Shaping a nanobody against a HEPN domain protein

The target is a HEPN domain-containing protein from Thermoprotei, or possibly one domain of it: MKRVEDWIKQAERDLEEARYAKSGGYYELACFLSQQCAEKAVKGLLQFQGIEKRGHSISHLLTNPPADILQCATFLDKQYTPSRYPDVYYEGAPYEYYTERDADECINCAIRILNWVKGQIK

The binder is a nanobody, which starts as: QVQLVESGGGVVQPGRSLRLSCAASGFTGYIIYMGWYRQAPGKQRELVARIYFFSGGTNYADSVKGRFTISRDNSKNTMYLQMNSLKPEDTAVYYCAANIFLPGRRASDYWGQGTQVTVSS

Predicted complex (target, then binder):
């Protein structure tokens, strides 16, 4: 239980940092930190369940999650590796394409996944 | 390319103070957090204090709580460690560390070269 609590505390820290980054206009960073929040939350859940899985893909770490949780997970997976698409979105630095609305969506998805995980661990 | 430069180390008597600083440069990106680690001869490197650059949240090792204060200046990408009531047990090389987000990439950890702090009677 101590390691599960540590994962959740780290996830909560990432979410707090994401909110502050968004308030400062750092929308790509807010999305990156939101992805980190959700990844750590799910890793905490896996540890609580005694399941060994590795990787950074939130959607692949989950087994049969609720549809809205899966939707959030797949959305946040894309925030982790923008360099995966080097030619498609880049005229200038990638952060120029992130908006406040993008950051809001990232943070809301992280909140949904974190709250869902906390409910599963009770 | 990323450089972390420590300063402010030295030799002082017990009960005195020192102020360390660490400036991060050579990147286009954002510091998520910075921290001070220390390593005494023959010992493992240990966290002394950490500060999160956006929220300002801090963590301290139990051995330094109430004596050391970490702070940051986001505009200068610089953190500080005010070390009061120094003890011989605080003698160590103090290392600056930073977790830095580079847009379009994952965040990475970076380390400075260290600055010596010696507290002797």
């Amino acid at each position: 239980m101590k390691r599960v609590e540590d994962w959740i505390k780290q996830a909560e820290r990432d979410l707090e940092e994401a909110r502050y980054a968004k308030s400062g206009g750092y929308y790509e960073l807010a999305c990156f930190l939101s992805q980190q929040c959700a990844e750590k939350a799910v890793k905490g859940l896996l540890q609580f369940q005694g399941i060994e899985k590795r990787g950074h893909s939130i959607s692949h770490l989950l087994t049969n999650p609720p549809a809205d949780i899966l939707q959030c997970a797949t959305f946040l997976d894309k925030q982790y590796t923008p360099s995966r698409y080097p030619d498609v979105y880049y005229e200038g630095a990638p952060y120029e394409y992130y908006t406040e609305r993008d950051a809001d969506e990232c943070i809301n998805c992280a909140i949904r996944i974190l709250n869902w995980v906390k409910g599963q661990i009770k | 390319q990323v450089q972390l430069v420590e300063s402010g180390g030295g030799v002082v008597q017990p009960g005195r103070s020192l102020r360390l600083s660490c400036a991060a440069s050579g990147f286009t990106g954002y510091i998520i957090y910075m921290g001070w680690y220390r390593q005494a001869p023959g010992k493992q490197r240990e966290l002394v204090a950490r500060i999160y650059f956006f929220s300002g949240g801090t963590n301290y090792a139990d051995s330094v709580k109430g004596r050391f204060t970490i702070s940051r200046d986001n505009s200068k990408n610089t953190m500080y460690l005010q070390m009061n009531s120094l003890k011989p047990e605080d003698t160590a090389v103090y290392y600056c560390a930073a977790n830095i987000f580079l847009p379009g990439r994952r965040a990475s950890d970076y380390w400075g070269q260290g600055t010596q702090v010696t507290v002797s009677s």

The site is mostly helical. It runs from the target's charged R13, D14, E16 and E17 to a largely hydrophobic patch of Y20, A21, Y26, L29, F32 and L33, with E28 alongside. The nanobody meets it with its three variable loops, CDR1, CDR2 and CDR3. Residues are numbered sequentially along each chain, without an antibody numbering scheme.

All structures and outcomes here come from a model that predicts and scores the interface, and none is measured. Each step makes one replacement in the binder and compares it with the reference, the best design so far.

The first step, Y52F in CDR2, leaves predicted binding about the same. Tyrosine lies against the target's R13 and E17, and phenylalanine does too. The two differ only by a hydroxyl, which seems to add little in this setting. The starting design remains the reference.

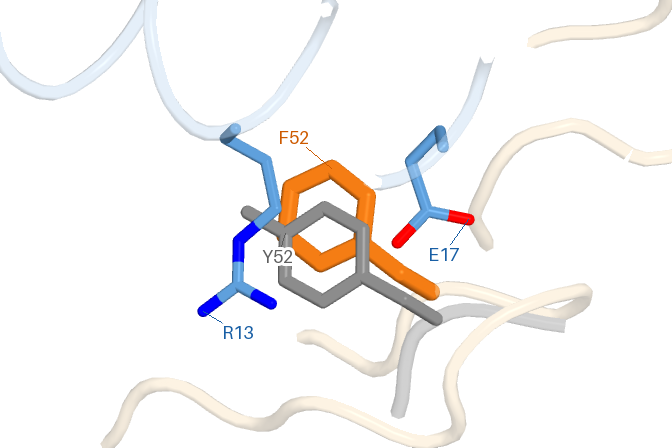
Y52F beside target R13 and E17, with the old side chain gray, the new one orange and the target's residues blue. Throughout, dashed lines are the polar contacts of just the one model drawn; the text goes by what most predictions agree on, which may be fewer bonds.

With P103W in CDR3, the design is predicted to bind worse. The proline only grazes the target's E28 and Y95, and the model cannot place the tryptophan variant with confidence. A bulky ring may not fit here, or the loop may need proline's stiffness.

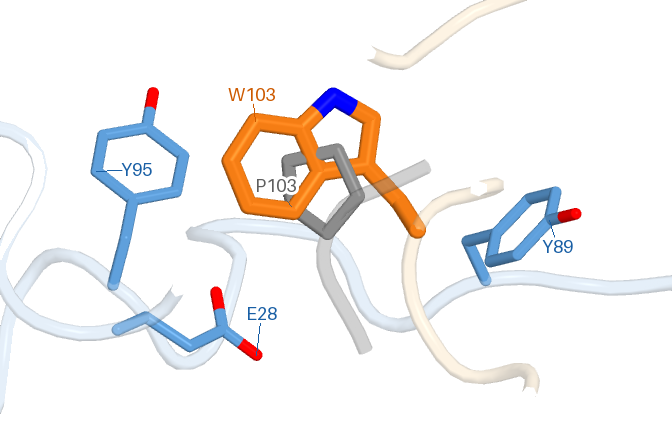
P103W, with target E28, Y89 and Y95.

F101S, also in CDR3, has a strongly negative predicted effect. The phenylalanine rests on the target's E28, L29 and F32, and no reliable pose emerges with serine. A small polar side chain probably leaves uncovered the hydrophobic surface that the ring buries.

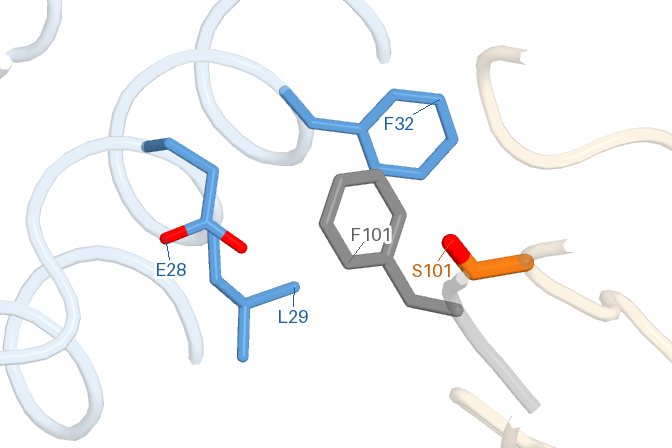
F101S, with target E28, L29 and F32.

In CDR1, Y30I is inferior by the score. The tyrosine sits against the target's Y26 and L29, while the isoleucine variant's position is uncertain. Isoleucine is hydrophobic, but its short, branched shape may be a poor substitute for a flat ring.

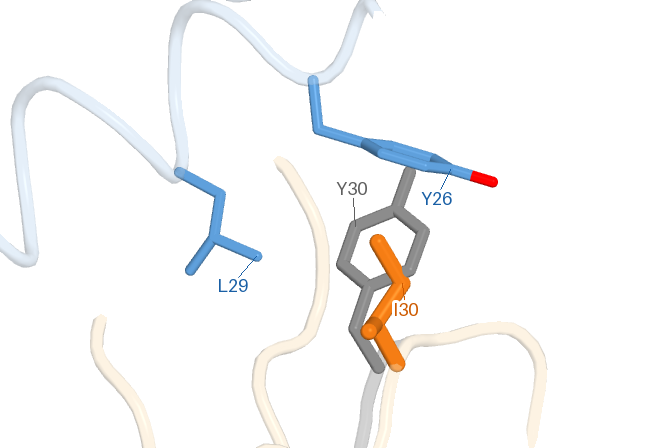
Y30I, with target Y26 and L29.

F54L in CDR2 is predicted to bind better and becomes the reference. Phenylalanine touches the target's Y20, A21, Y26 and L29 and makes a backbone hydrogen bond to E17. Leucine keeps only the contact with A21, and elsewhere the binder's R106 stops leaning on target Y80. These losses do not explain the gain, though a smaller side chain may let the loop settle more easily.

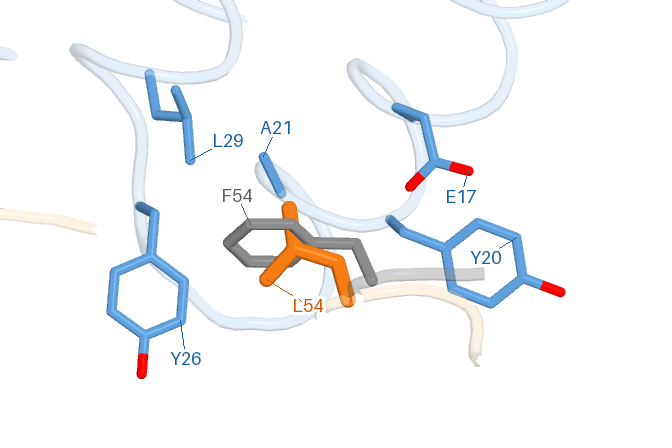
F54L, with target E17, Y20, A21, Y26 and L29.

On this new reference, Y52G makes the design far less likely to bind, by the model. Glycine removes the side chain that lies on target R13 and E17, and the complex has no dependable pose. Both the lost packing and a floppier CDR2 could contribute.

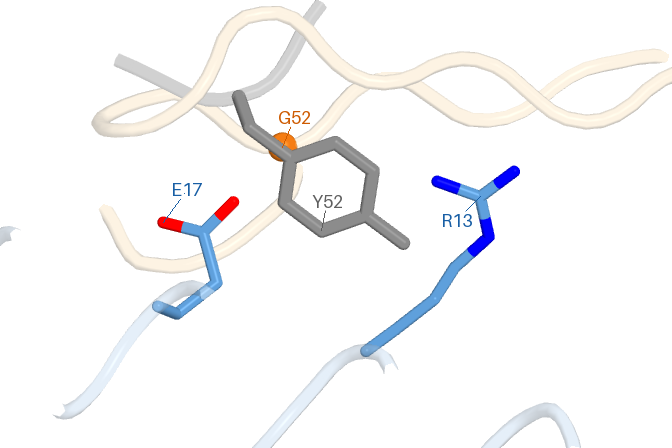
Y52G, with target R13 and E17.

Y52W enlarges the same side chain and is predicted to bind far worse. Tryptophan could in principle cover target R13 and E17 as tyrosine does, yet the model finds no convincing arrangement. Being aromatic is apparently not enough, and the double ring may be too large.

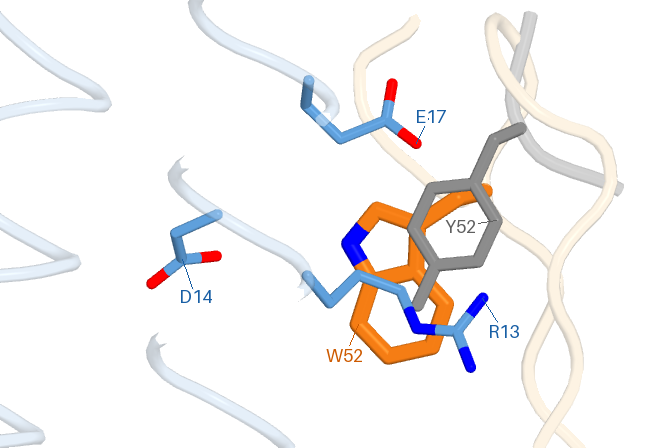
Y52W, with target R13, D14 and E17.

For Y52K, the predicted effect is strongly negative. Lysine might pair with the target's E17, but it would also bring a positive charge near R13 and give up the flat ring. With no trustworthy pose, these remain chemical guesses.

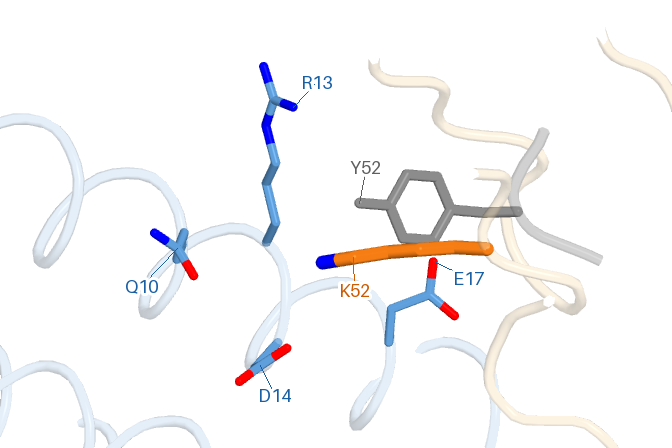
Y52K, with target Q10, R13, D14 and E17.

Back in CDR1, Y30M is far inferior by the score. A flexible chain replaces the ring that meets target Y26 and L29, and the binder's placement becomes unclear. Since isoleucine also falls short, the position seems to need more than hydrophobicity, perhaps tyrosine's aromatic face.

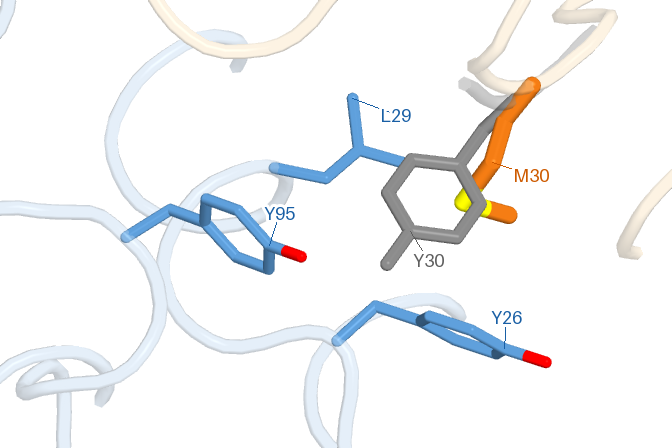
Y30M, with target Y26, L29 and Y95.

The next step, Y52D, is predicted to bind much worse. Tyrosine packs against target R13 and E17, whereas aspartate forms a salt bridge with R13 and presses close to the similarly negative E17. The pose shifts, bringing binder R50 near target R13, another pairing of like charges. Binder R105 and R106 also pick up contacts with target D87 and Y80, respectively. Repulsion and the missing ring plausibly outweigh these additions: where opposite charges sit side by side, attracting one can mean repelling the other.

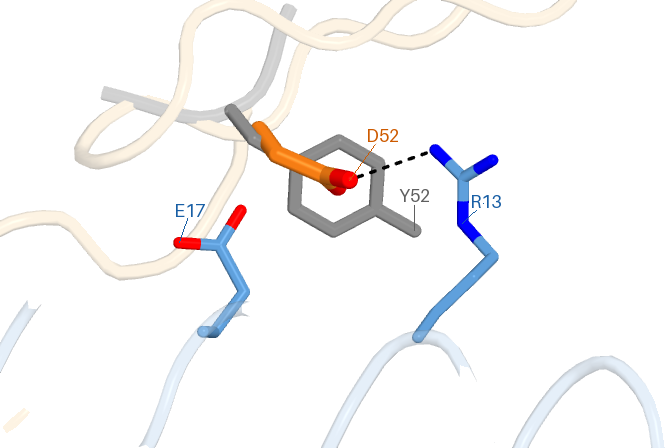
Y52D, with target R13 and E17.

G104Y in CDR3 leaves the design much less likely to bind, by the model. Glycine makes a backbone hydrogen bond to the target's E28. Tyrosine loses it and rests on target P94 instead, in a shifted pose. Having no side chain may be what lets this part of the loop approach E28.

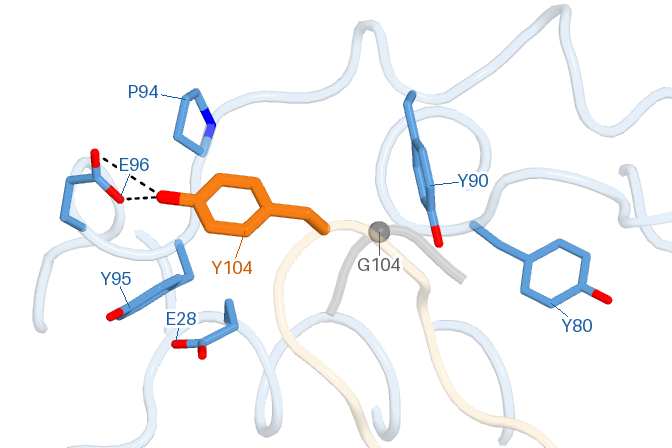
G104Y, with target E28, Y80, Y90, P94, Y95 and E96.

Y52V has a large negative predicted effect. The model cannot settle on a pose, so the new contacts are unknown. Valine avoids any charge conflict, but it is probably too short to span target R13 and E17 as the ring does.

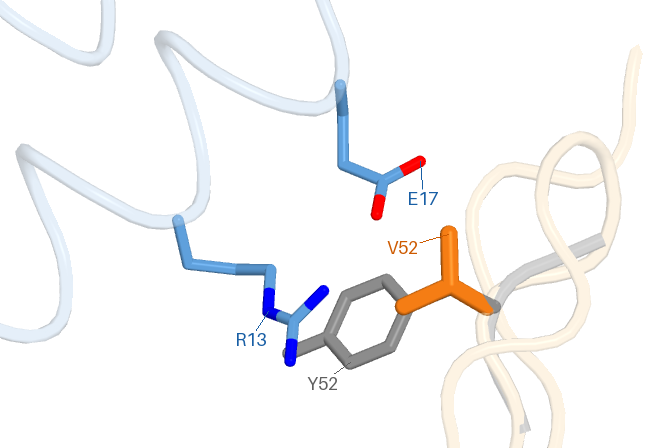
Y52V laid onto the earlier design's pose, with target R13 and E17.

By the score, Y52N is far inferior to the reference. Asparagine is neutral and could offer hydrogen bonds to target R13 and E17, but no well-defined complex results. A small polar group does not appear to make up for tyrosine's broad packing surface.

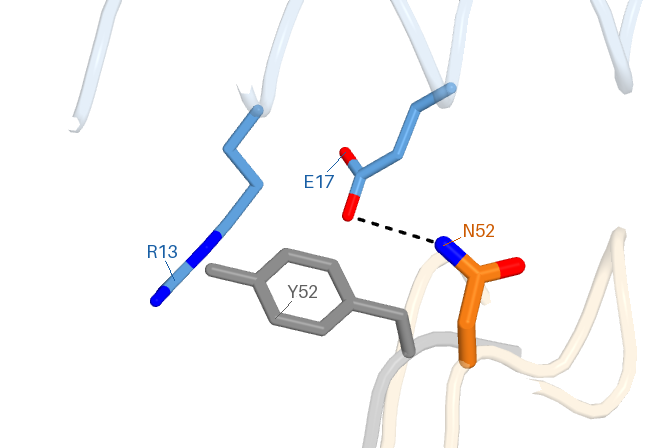
Y52N, with target R13 and E17.

R106G in CDR3 has a positive predicted effect and joins F54L in the reference. By this stage the arginine only brushes the target's P82, and glycine likewise just skims T81, so direct contacts say little about the gain. Dropping a long, charged side chain with little to do may help, as may the extra backbone freedom.

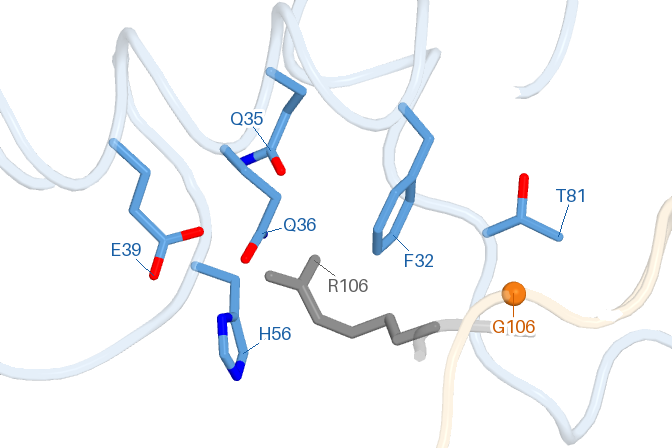
R106G, with target F32, Q35, Q36, E39, H56 and T81.

Y52N returns, now alongside G106 in the binder, and is predicted to bind far worse. The ring against target R13 and E17 is gone, and the pose is again unresolved. The change in CDR3 evidently does not rescue this replacement in CDR2.

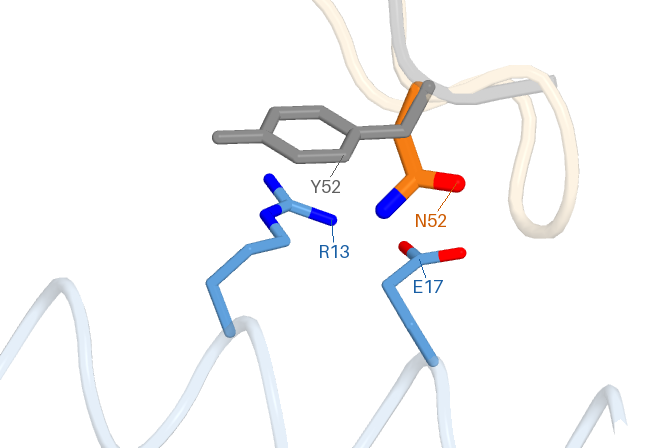
Y52N overlaid on the earlier design's pose, with target R13 and E17.

L102Y in CDR3 makes the design more likely to bind, by the model, and is carried forward. Neither leucine nor tyrosine touches the target consistently, but other binder residues adjust. I32 gains a contact with target F32, Y52 forms a hydrogen bond to target D14, and the backbone of L54 bonds to target E17. Meanwhile, binder Y30 lets go of target L29. The benefit therefore looks indirect, perhaps arising from how the loops are seated.

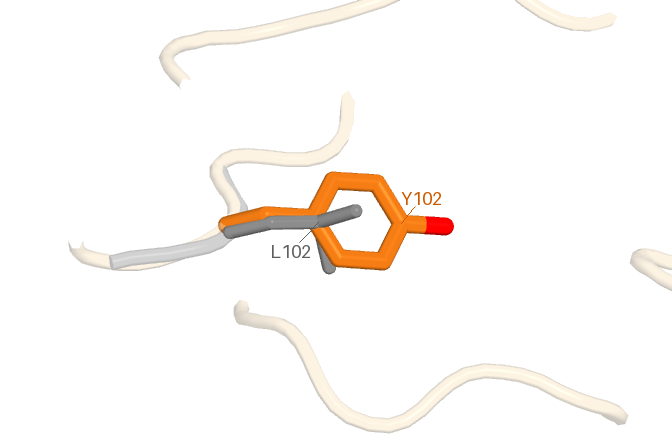
L102Y, with no target residue close enough to be drawn.

L54I in CDR2 is predicted to bind worse, so leucine stays. In the current reference, leucine lies against the target's E17, Y20 and A21 and makes a backbone hydrogen bond to E17. Isoleucine keeps all of this except the packing against E17. The two are the same size, which suggests that shape matters here, with a branch next to the backbone fitting less well.

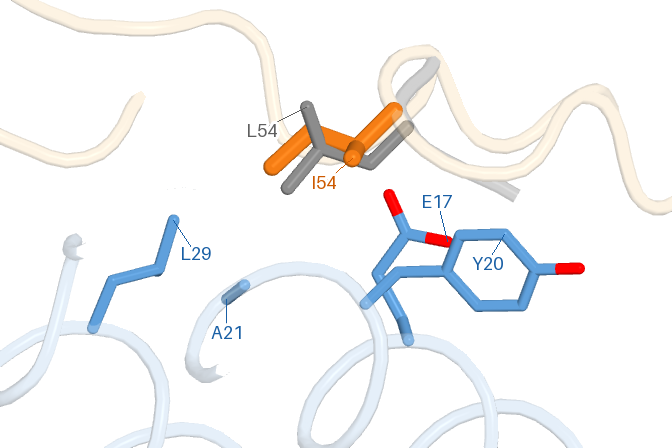
L54I, with target E17, Y20, A21 and L29.

The best design overall carries F54L, L102Y and R106G. It is predicted to bind far better than the start, although the model is only moderately confident in its interface.

Its sequence is: QVQLVESGGGVVQPGRSLRLSCAASGFTGYIIYMGWYRQAPGKQRELVARIYFLSGGTNYADSVKGRFTISRDNSKNTMYLQMNSLKPEDTAVYYCAANIFYPGRGASDYWGQGTQVTVSS

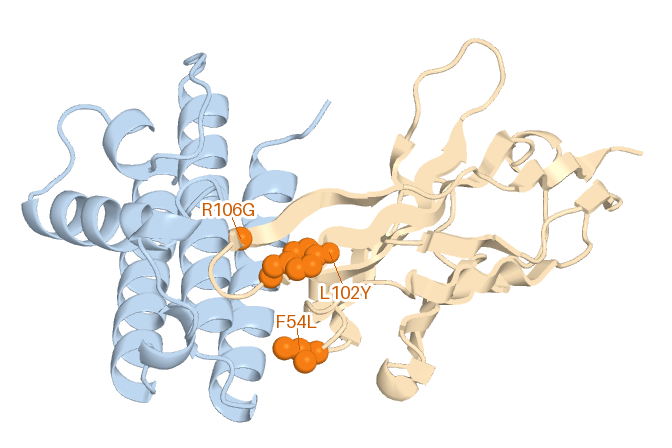
The whole final complex, with the target pale blue, the binder pale orange and the side chains that differ from the start as orange spheres.

On the charged side of this site, the predictions favor a single aromatic ring at binder position 52, lying across target R13 and E17. Phenylalanine matches tyrosine in the starting design, but is untested once the hydrogen bond to target D14 appears. At binder position 54, leucine is preferred to phenylalanine or isoleucine against target E17, Y20 and A21. Binder S55 hydrogen-bonds to target E17 and the backbone of binder T58 to target R13, though no step probes either. Also untested is the binder's framework residue K65, which sits near the like charge of target K9.

On the hydrophobic side, the predictions favor tyrosine at binder position 30 against target Y26, and phenylalanine at 101 over target E28, L29 and F32, with binder I32 and A107 adding nearby packing. In the rest of CDR3, they favor proline at 103 beside target Y95, glycine at 104 for its backbone bond to target E28, and tyrosine at 102 and glycine at 106, both of which seem to act indirectly. By the model, the things to avoid are stripping the rings from binder positions 30, 52 and 101, putting a charge or a larger ring at 52, and adding bulky aromatics at 103 or 104.